The starting design is a 76-residue helical minibinder modelled against a HicB family protein, with its first helix forming most of the interface. All structures and binding effects described here are computed, not measured.

Target sequence: MKYKYIVYVDDNFHFQDETERYRVGEFDSCDEALTVCKEIVDEYFERLEKGKSSFKELWDGYMLYGEDPFISTSDPECKFSAWDYAKERCMEFANQERPAD

Starting design: NRLSPEERERLRERLLKAFRAHRREVRRARRQGESEEAIREIIENFKEYLREALAQDEDFAEEFLERYPQIRLLLQ

In silico complex, binder last:
């Protein structure tokens, strides 16, 4: 059975029952859809300089100005969490906070 | 307090809609490749708008920023 993969984007900020969701497109594979979702999250990070901000500052900035893409599909093996991916990106860009030593 | 309950509700709705529109404006500017200075100006102008609006009622401002921590972070 061939699956369809539709990418939508939600707003990271919710305040009414009105949706700011928009549709990006339909793709023939999970990998294409994943690539698109990662590109959307990465738009927030691509202009940032690594090592200048803490993880908390980066995460708060992503919640302020970043987007929440997701994949609508019946394929049970195709999973993506924009927030999990964004947290990984925040860790990559964060300065080295001294651990509790 | 300067604002009636009805005025507070209208202000809350207006600020939330303005915040959403502001975030879309910043995203659009980044996608279009606008300079860092242009984007900073957009953000600073919106911060000033928020500060002026919240100055109308200190108690409302405290409640609003407590309820919407993303907006509080913007003003820090």
């Amino acid at each position: 059975m061939k699956y369809k993969y539709i990418v939508y984007v939600d707003d990271n900020f919710h305040f009414q029952d009105e949706t700011e969701r928009y549709r990006v497109g339909e793709f023939d594979s999970c990998d294409e859809a994943l690539t698109v979702c990662k590109e959307i999250v990465d738009e927030y990070f691509e202009r940032l300089e690594k090592g200048k901000s803490s993880f908390k500052e980066l995460w708060d900035g992503y919640m302020l100005y970043g987007e929440d893409p997701f994949i609508s599909t019946s394929d049970p093996e195709c999973k993506f969490s924009a927030w999990d991916y964004a947290k990984e990106r925040c860790m990559e860009f964060a300065n080295q906070e001294r651990p509790a030593d | 307090n300067r604002l009636s309950p009805e005025e507070r509700e209208r202000l809350r709705e207006r600020l939330l809609k303005a915040f959403r529109a502001h975030r879309r404006e910043v995203r659009r500017a980044r996608r279009q490749g606008e300079s860092e200075e242009a984007i900073r100006e957009i953000i600073e102008n919106f911060k000033e708008y928020l500060r002026e609006a919240l100055a109308q009622d200190e108690d409302f401002a405290e409640e609003f920023l407590e309820r919407y921590p993303q907006i509080r972070l913007l003003l820090q």

The first helix lies across the target's Phe13, Phe15, Leu64 and Tyr65, and its arginines pair with the target's acidic Asp11, Glu20, Glu43 and Glu67. The binder's fourth helix meets target Phe13, Asp60 and Met63. Each design is compared with the best so far, called the reference.

The first design changes binder arginine 23 to valine and glutamine 70 to leucine. The arginine, in the first helix, pairs with target Asp11 and touches Phe13, Leu64 and Tyr65; the glutamine, in the fourth, meets target Phe13 and the Met63 backbone. Together, the substitutions improve predicted affinity, and both are carried forward. The valine rests against target Phe13 and Tyr65, and the leucine against Phe13, Met63 and Leu64. Nonpolar side chains probably suit this hydrophobic patch, though neither can be credited alone.

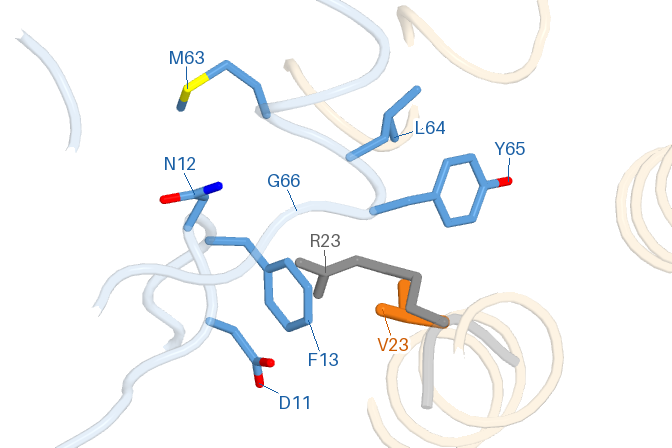
Arginine 23 (gray) to valine (orange), with target residues including Asp11, Phe13 and Tyr65 in blue. Throughout, dashed lines are the polar contacts of just the one model drawn; the text goes by what most predictions agree on, which may be fewer bonds.

Next come phenylalanine 19 to tyrosine and tyrosine 68 to leucine. The first-helix phenylalanine contacts target Phe13, Phe15 and Leu64, and the loop tyrosine contacts Phe15. Engineered into the reference, the pair greatly loosens predicted binding. The leucine still reaches target Phe15, but the new tyrosine keeps only Phe13, suggesting that its hydroxyl fits poorly among nonpolar neighbors.

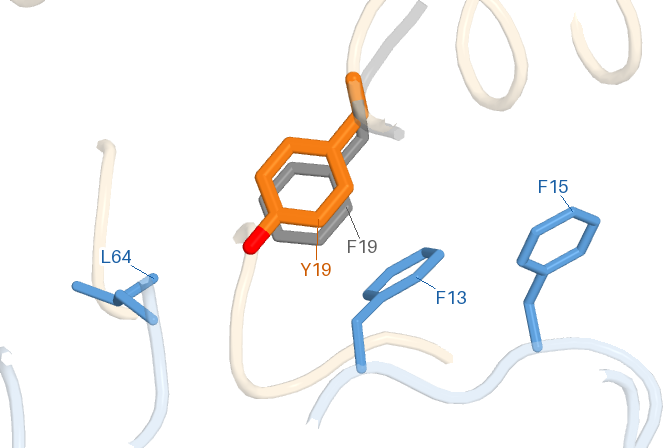
Phenylalanine 19 to tyrosine, beside target Phe13, Phe15 and Leu64.

Arginine 20 to leucine is combined with glycine 33 to aspartate. The arginine lies against target Phe13, Phe15 and Glu20 and pairs with Glu18; the loop glycine grazes target Arg47. The modelled complex seems about as tightly bound, and the reference stands. The leucine touches target Phe13 and Glu18, while the aspartate forms a salt bridge with Arg47, possibly offsetting the one lost.

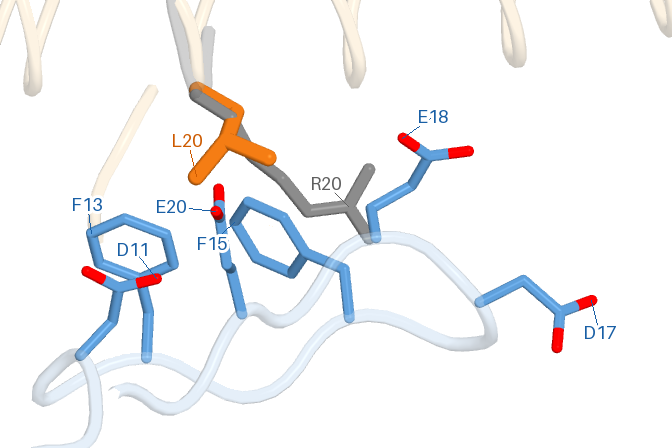
Arginine 20 to leucine, near target Phe13, Phe15, Glu18 and Glu20.

Another design changes glutamate 41 to glutamine and leucine 70 to isoleucine. The second-helix glutamate has no lasting target contact, whereas the leucine touches target Phe13, Met63 and Leu64. This binder is predicted to outbind the reference and replaces it. The glutamine stays off the interface, but the isoleucine adds target Phe15, and binder Ile71 and Leu73 gain target Phe15 and Leu64, respectively. Better fourth-helix packing is a plausible cause, although removing a negative charge may also help against this acidic target.

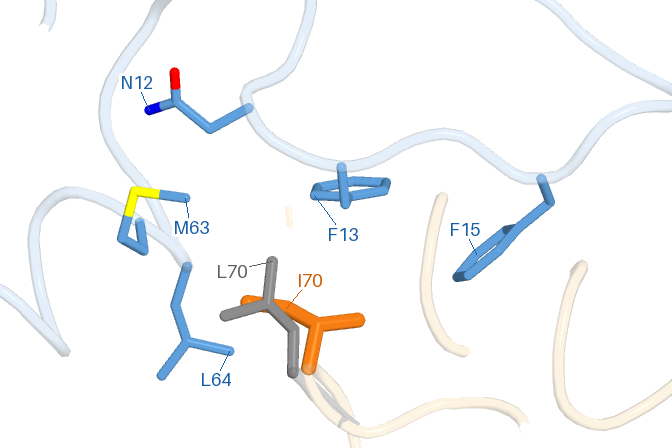
Leucine 70 to isoleucine, among target Phe13, Phe15, Met63 and Leu64.

Arginine 24 to tyrosine and isoleucine 70 to alanine alter a salt bridge to target Glu20 and the packing just described. This variant is expected to be a far weaker binder than the reference. The binder shifts, the tyrosine only brushes target Trp83, and the alanine retains just Phe13, probably being too small to span the patch.

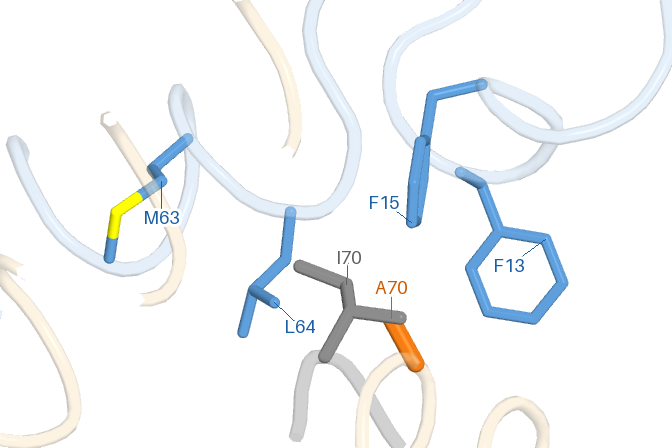
Isoleucine 70 to alanine, with target Phe13, Phe15, Met63 and Leu64.

The next substitutions are arginine 20 to lysine and histidine 22 to tyrosine. The arginine engages target Phe15 and Glu18, and the histidine hydrogen-bonds to target Tyr65. Introduced into the binder, they severely compromise computed affinity. No reliable placement emerges, so contacts cannot explain the loss.

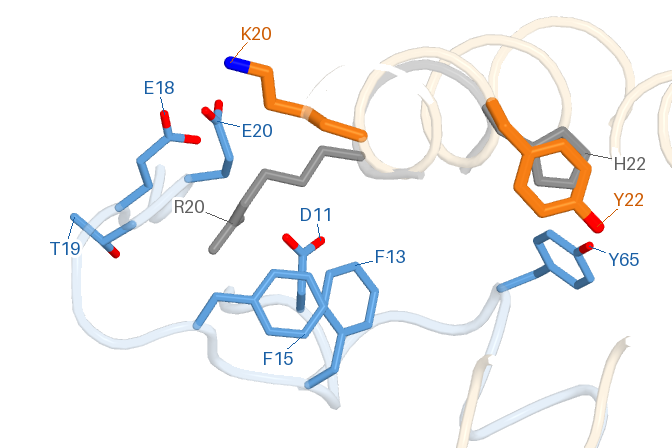
Arginine 20 to lysine and histidine 22 to tyrosine, overlaid on the reference pose near target Phe15, Glu18 and Tyr65.

Phenylalanine 19 to isoleucine accompanies valine 23 to histidine. Both original residues touch target Phe13; the phenylalanine also meets Phe15 and Leu64, and the valine Tyr65. In the model, these changes sharply loosen binding. The isoleucine misses target Leu64, the histidine trades Phe13 for Asp11, and binder Arg27 loses its hydrogen bonds to the target backbone. Disturbed central packing may unsettle nearby polar contacts.

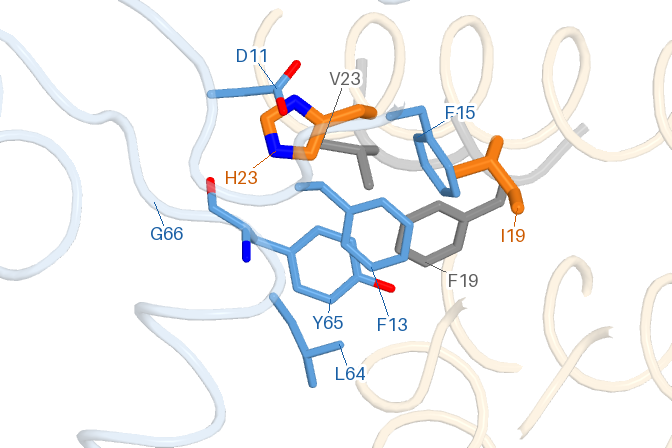
Valine 23 to histidine and phenylalanine 19 to isoleucine, with target Asp11, Phe13, Phe15 and Tyr65.

Arginine 24 to glutamate and arginine 30 to methionine replace first-helix residues that contact target Glu20 and Tyr44, respectively. The predicted complex seems more loosely bound. The methionine keeps target Tyr44 and adds Arg47, but the glutamate sits near target Asp11 and Glu67, where like charges probably repel.

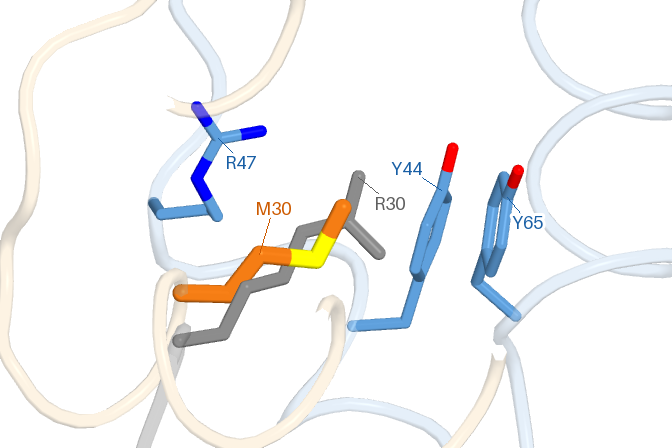
Arginine 30 to methionine, beside target Tyr44, Arg47 and Tyr65.

In the fourth helix, isoleucine 70 to tryptophan is paired with leucine 73 to tyrosine. The isoleucine spans the hydrophobic patch, and the leucine meets target Asp60 and Leu64. This binder is predicted to underperform the reference by a wide margin. The tyrosine preserves the leucine's contacts, but the tryptophan reaches only target Phe13, suggesting that its bulky ring cannot settle into the patch.

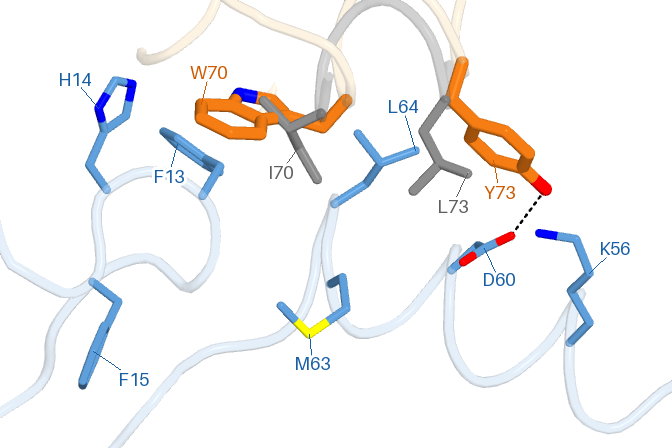
Isoleucine 70 to tryptophan and leucine 73 to tyrosine, near target Phe13, Asp60, Met63 and Leu64.

Leucine 16 to valine and valine 23 to arginine affect first-helix contacts with target Phe15 and with Phe13 and Tyr65, respectively. The variant is computed to be a weaker binder. The new valine touches target Phe13 instead, while the restored arginine leaves Phe13 and pairs with Asp11. Binder Arg27 loses its own bridge to that aspartate, so the new bridge may bring little net benefit.

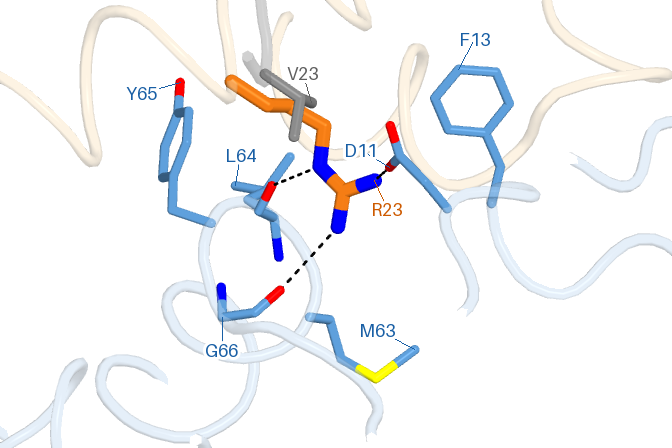
Valine 23 to arginine, with target Asp11, Phe13, Leu64, Tyr65 and Gly66.

A further design changes phenylalanine 19 to valine and arginine 30 to tyrosine. The phenylalanine sits against target Phe13, Phe15 and Leu64, and the arginine against Tyr44. The substitutions give a greatly reduced predicted affinity. The valine holds only target Phe15, and the tyrosine moves to Arg47. A short side chain probably leaves the phenyl ring's space unfilled.

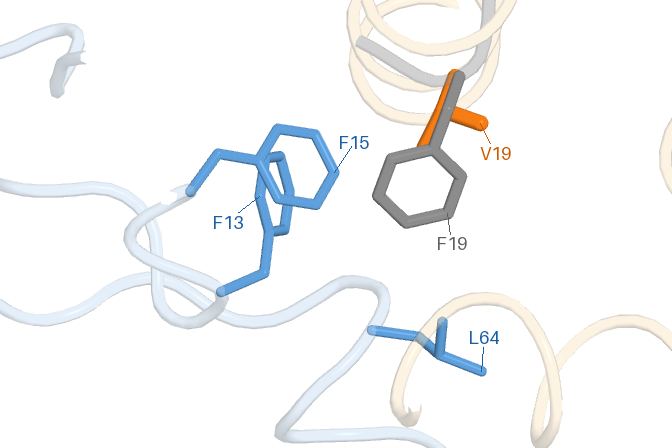
Phenylalanine 19 to valine, beside target Phe13, Phe15 and Leu64.

Valine 26 to leucine comes with arginine 27 to glycine. The valine touches target Tyr65; the arginine pairs with target Asp11 and hydrogen-bonds to the backbone of Tyr65 and Gly66. Built into the reference, the changes loosen predicted binding drastically. The binder cannot be placed with confidence, but glycine offers none of those side-chain interactions and may destabilize the helix.

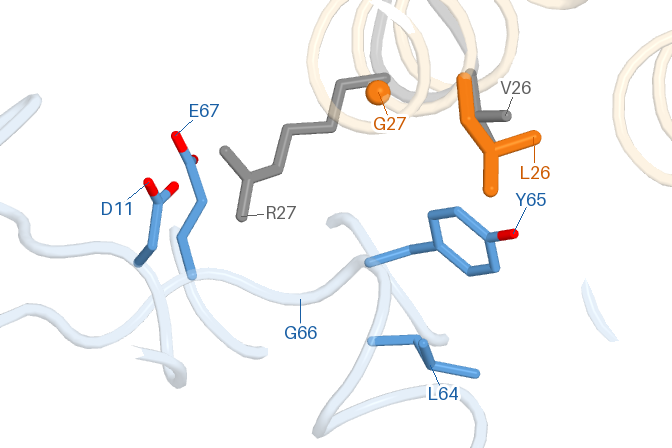
Arginine 27 to glycine and valine 26 to leucine, overlaid on the reference pose near target Asp11, Tyr65 and Gly66.

Arginine 20 to tryptophan and valine 23 to methionine replace the partners of target Phe15 and Glu18, and of Phe13 and Tyr65. The modelled complex seems much more loosely bound. The binder docks differently, with the tryptophan on target Asp60, Met63 and Leu64 and the methionine on Asn12, Phe15 and Trp83. The original arrangement may not accommodate the added bulk.

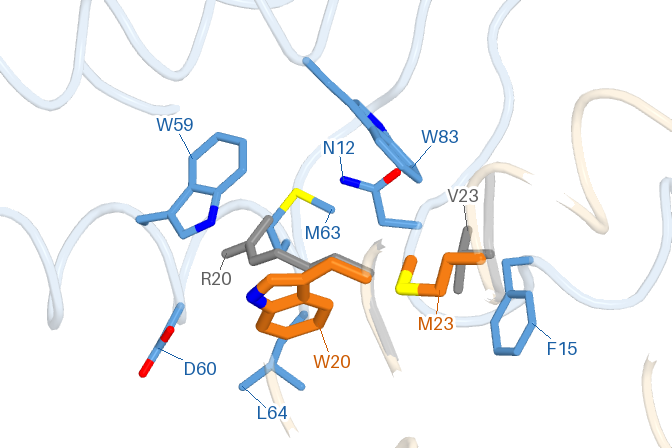
Arginine 20 to tryptophan and valine 23 to methionine, with the reference overlaid on the variant's pose near target Phe15, Met63, Leu64 and Trp83.

Phenylalanine 19 to valine recurs, now with arginine 27 to lysine. The phenylalanine contacts the hydrophobic patch, and the arginine links target Asp11 to the Tyr65 and Gly66 backbone. This binder is predicted to fall far short of the reference. Its position is uncertain, and since the valine also appeared in an earlier large loss, the lysine's effect is unresolved.

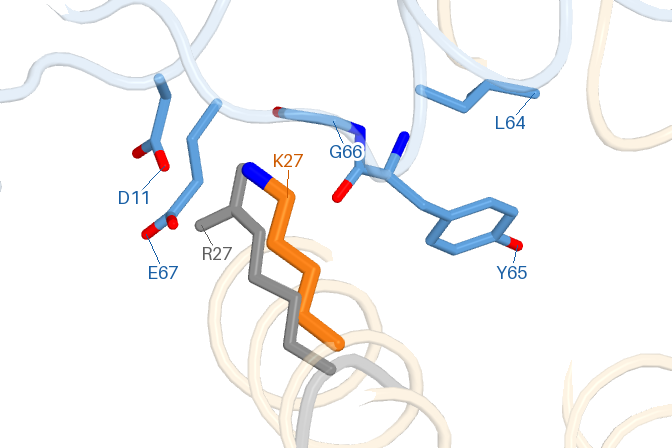
Arginine 27 to lysine, overlaid on the reference pose near target Asp11, Tyr65 and Gly66.

Valine 23 to arginine and isoleucine 70 to leucine restore earlier residues. The valine touches target Phe13 and Tyr65, and the isoleucine Phe13, Phe15, Met63 and Leu64. The variant is a weaker binder in the prediction. The arginine pairs with target Asp11 but leaves Phe13, and the leucine misses Phe15 and Leu64. The salt bridge apparently does not repay the lost packing.

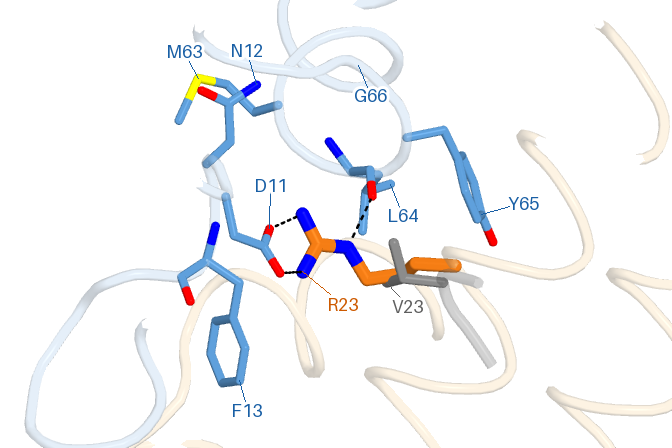
Valine 23 to arginine, near target Asp11, Phe13, Leu64 and Tyr65.

Leucine 16 to valine and arginine 24 to alanine shorten the side chains meeting target Phe15 and Glu20, respectively. Introduced together, they compromise expected affinity. The valine still touches target Phe15, but the alanine makes no lasting contact, and binder Arg27 loses its bridge to target Asp11. Reduced charge pairing is a likely contributor.

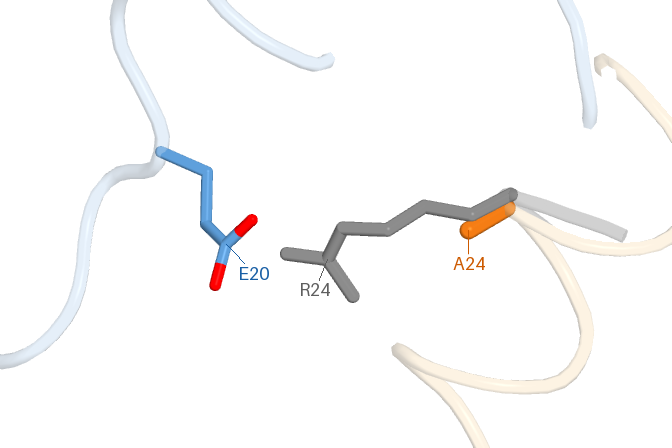
Arginine 24 to alanine, beside target Glu20.

Arginine 31 to tyrosine is joined by leucine 74 to valine. The arginine pairs with target Glu43 and Glu67, and the fourth-helix leucine touches target Leu64. The substitutions roughly preserve predicted binding but are not carried forward. The valine keeps target Leu64 while the tyrosine finds no steady partner, suggesting that these salt bridges are dispensable.

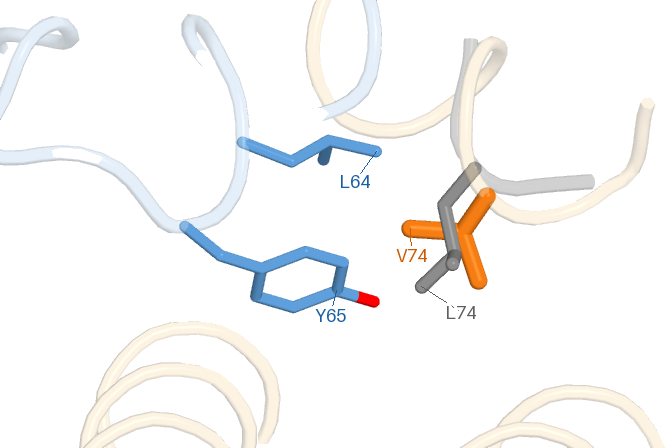
Leucine 74 to valine, near target Leu64 and Tyr65.

Leucine 16 to methionine is combined with glycine 33 to asparagine. The leucine rests on target Phe15, and the glycine backbone hydrogen-bonds to target Arg47. The computed complex seems less tightly bound. The methionine makes no persistent contact, the asparagine only grazes target Arg47, and binder Arg20 and Ile71 also leave target Phe15. Uncovering that ring may outweigh a new bridge from binder Glu36 to target Arg47.

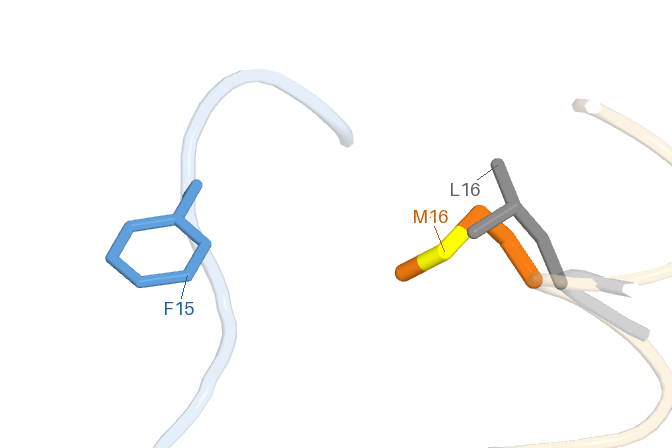
Leucine 16 to methionine, beside target Phe15.

The best design overall carries arginine 23 to valine, glutamate 41 to glutamine and glutamine 70 to isoleucine. It is predicted to bind far better than the start, through a confidently modelled interface.

Final design: NRLSPEERERLRERLLKAFRAHVREVRRARRQGESEEAIRQIIENFKEYLREALAQDEDFAEEFLERYPIIRLLLQ

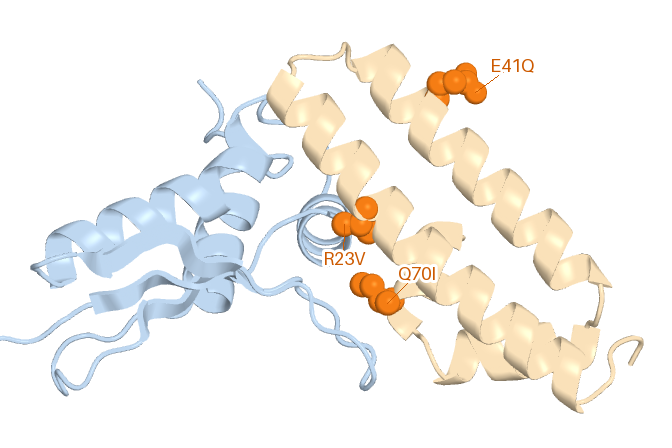
The final complex, with the target pale blue, the binder pale orange and side chains that differ from the start as orange spheres.

The predictions favor a binder that covers the target's Phe13, Phe15, Met63, Leu64 and Tyr65 with closely fitting nonpolar side chains: phenylalanine at binder position 19, compact valine at 23 and isoleucine at 70, supported by leucine at 16. Around this core, they favor binder Arg24 and Arg27 facing target Glu20 and Asp11, with binder His22 against target Tyr65. Binder positions 20 and 31 can give up their salt bridges in some combinations. Because substitutions come in pairs, these individual preferences remain inferences. The changes to avoid appear to be shrinking or adding a hydroxyl at 19, larger or polar residues at 23, very small or bulky residues at 70, and removing the arginine at 24 or 27.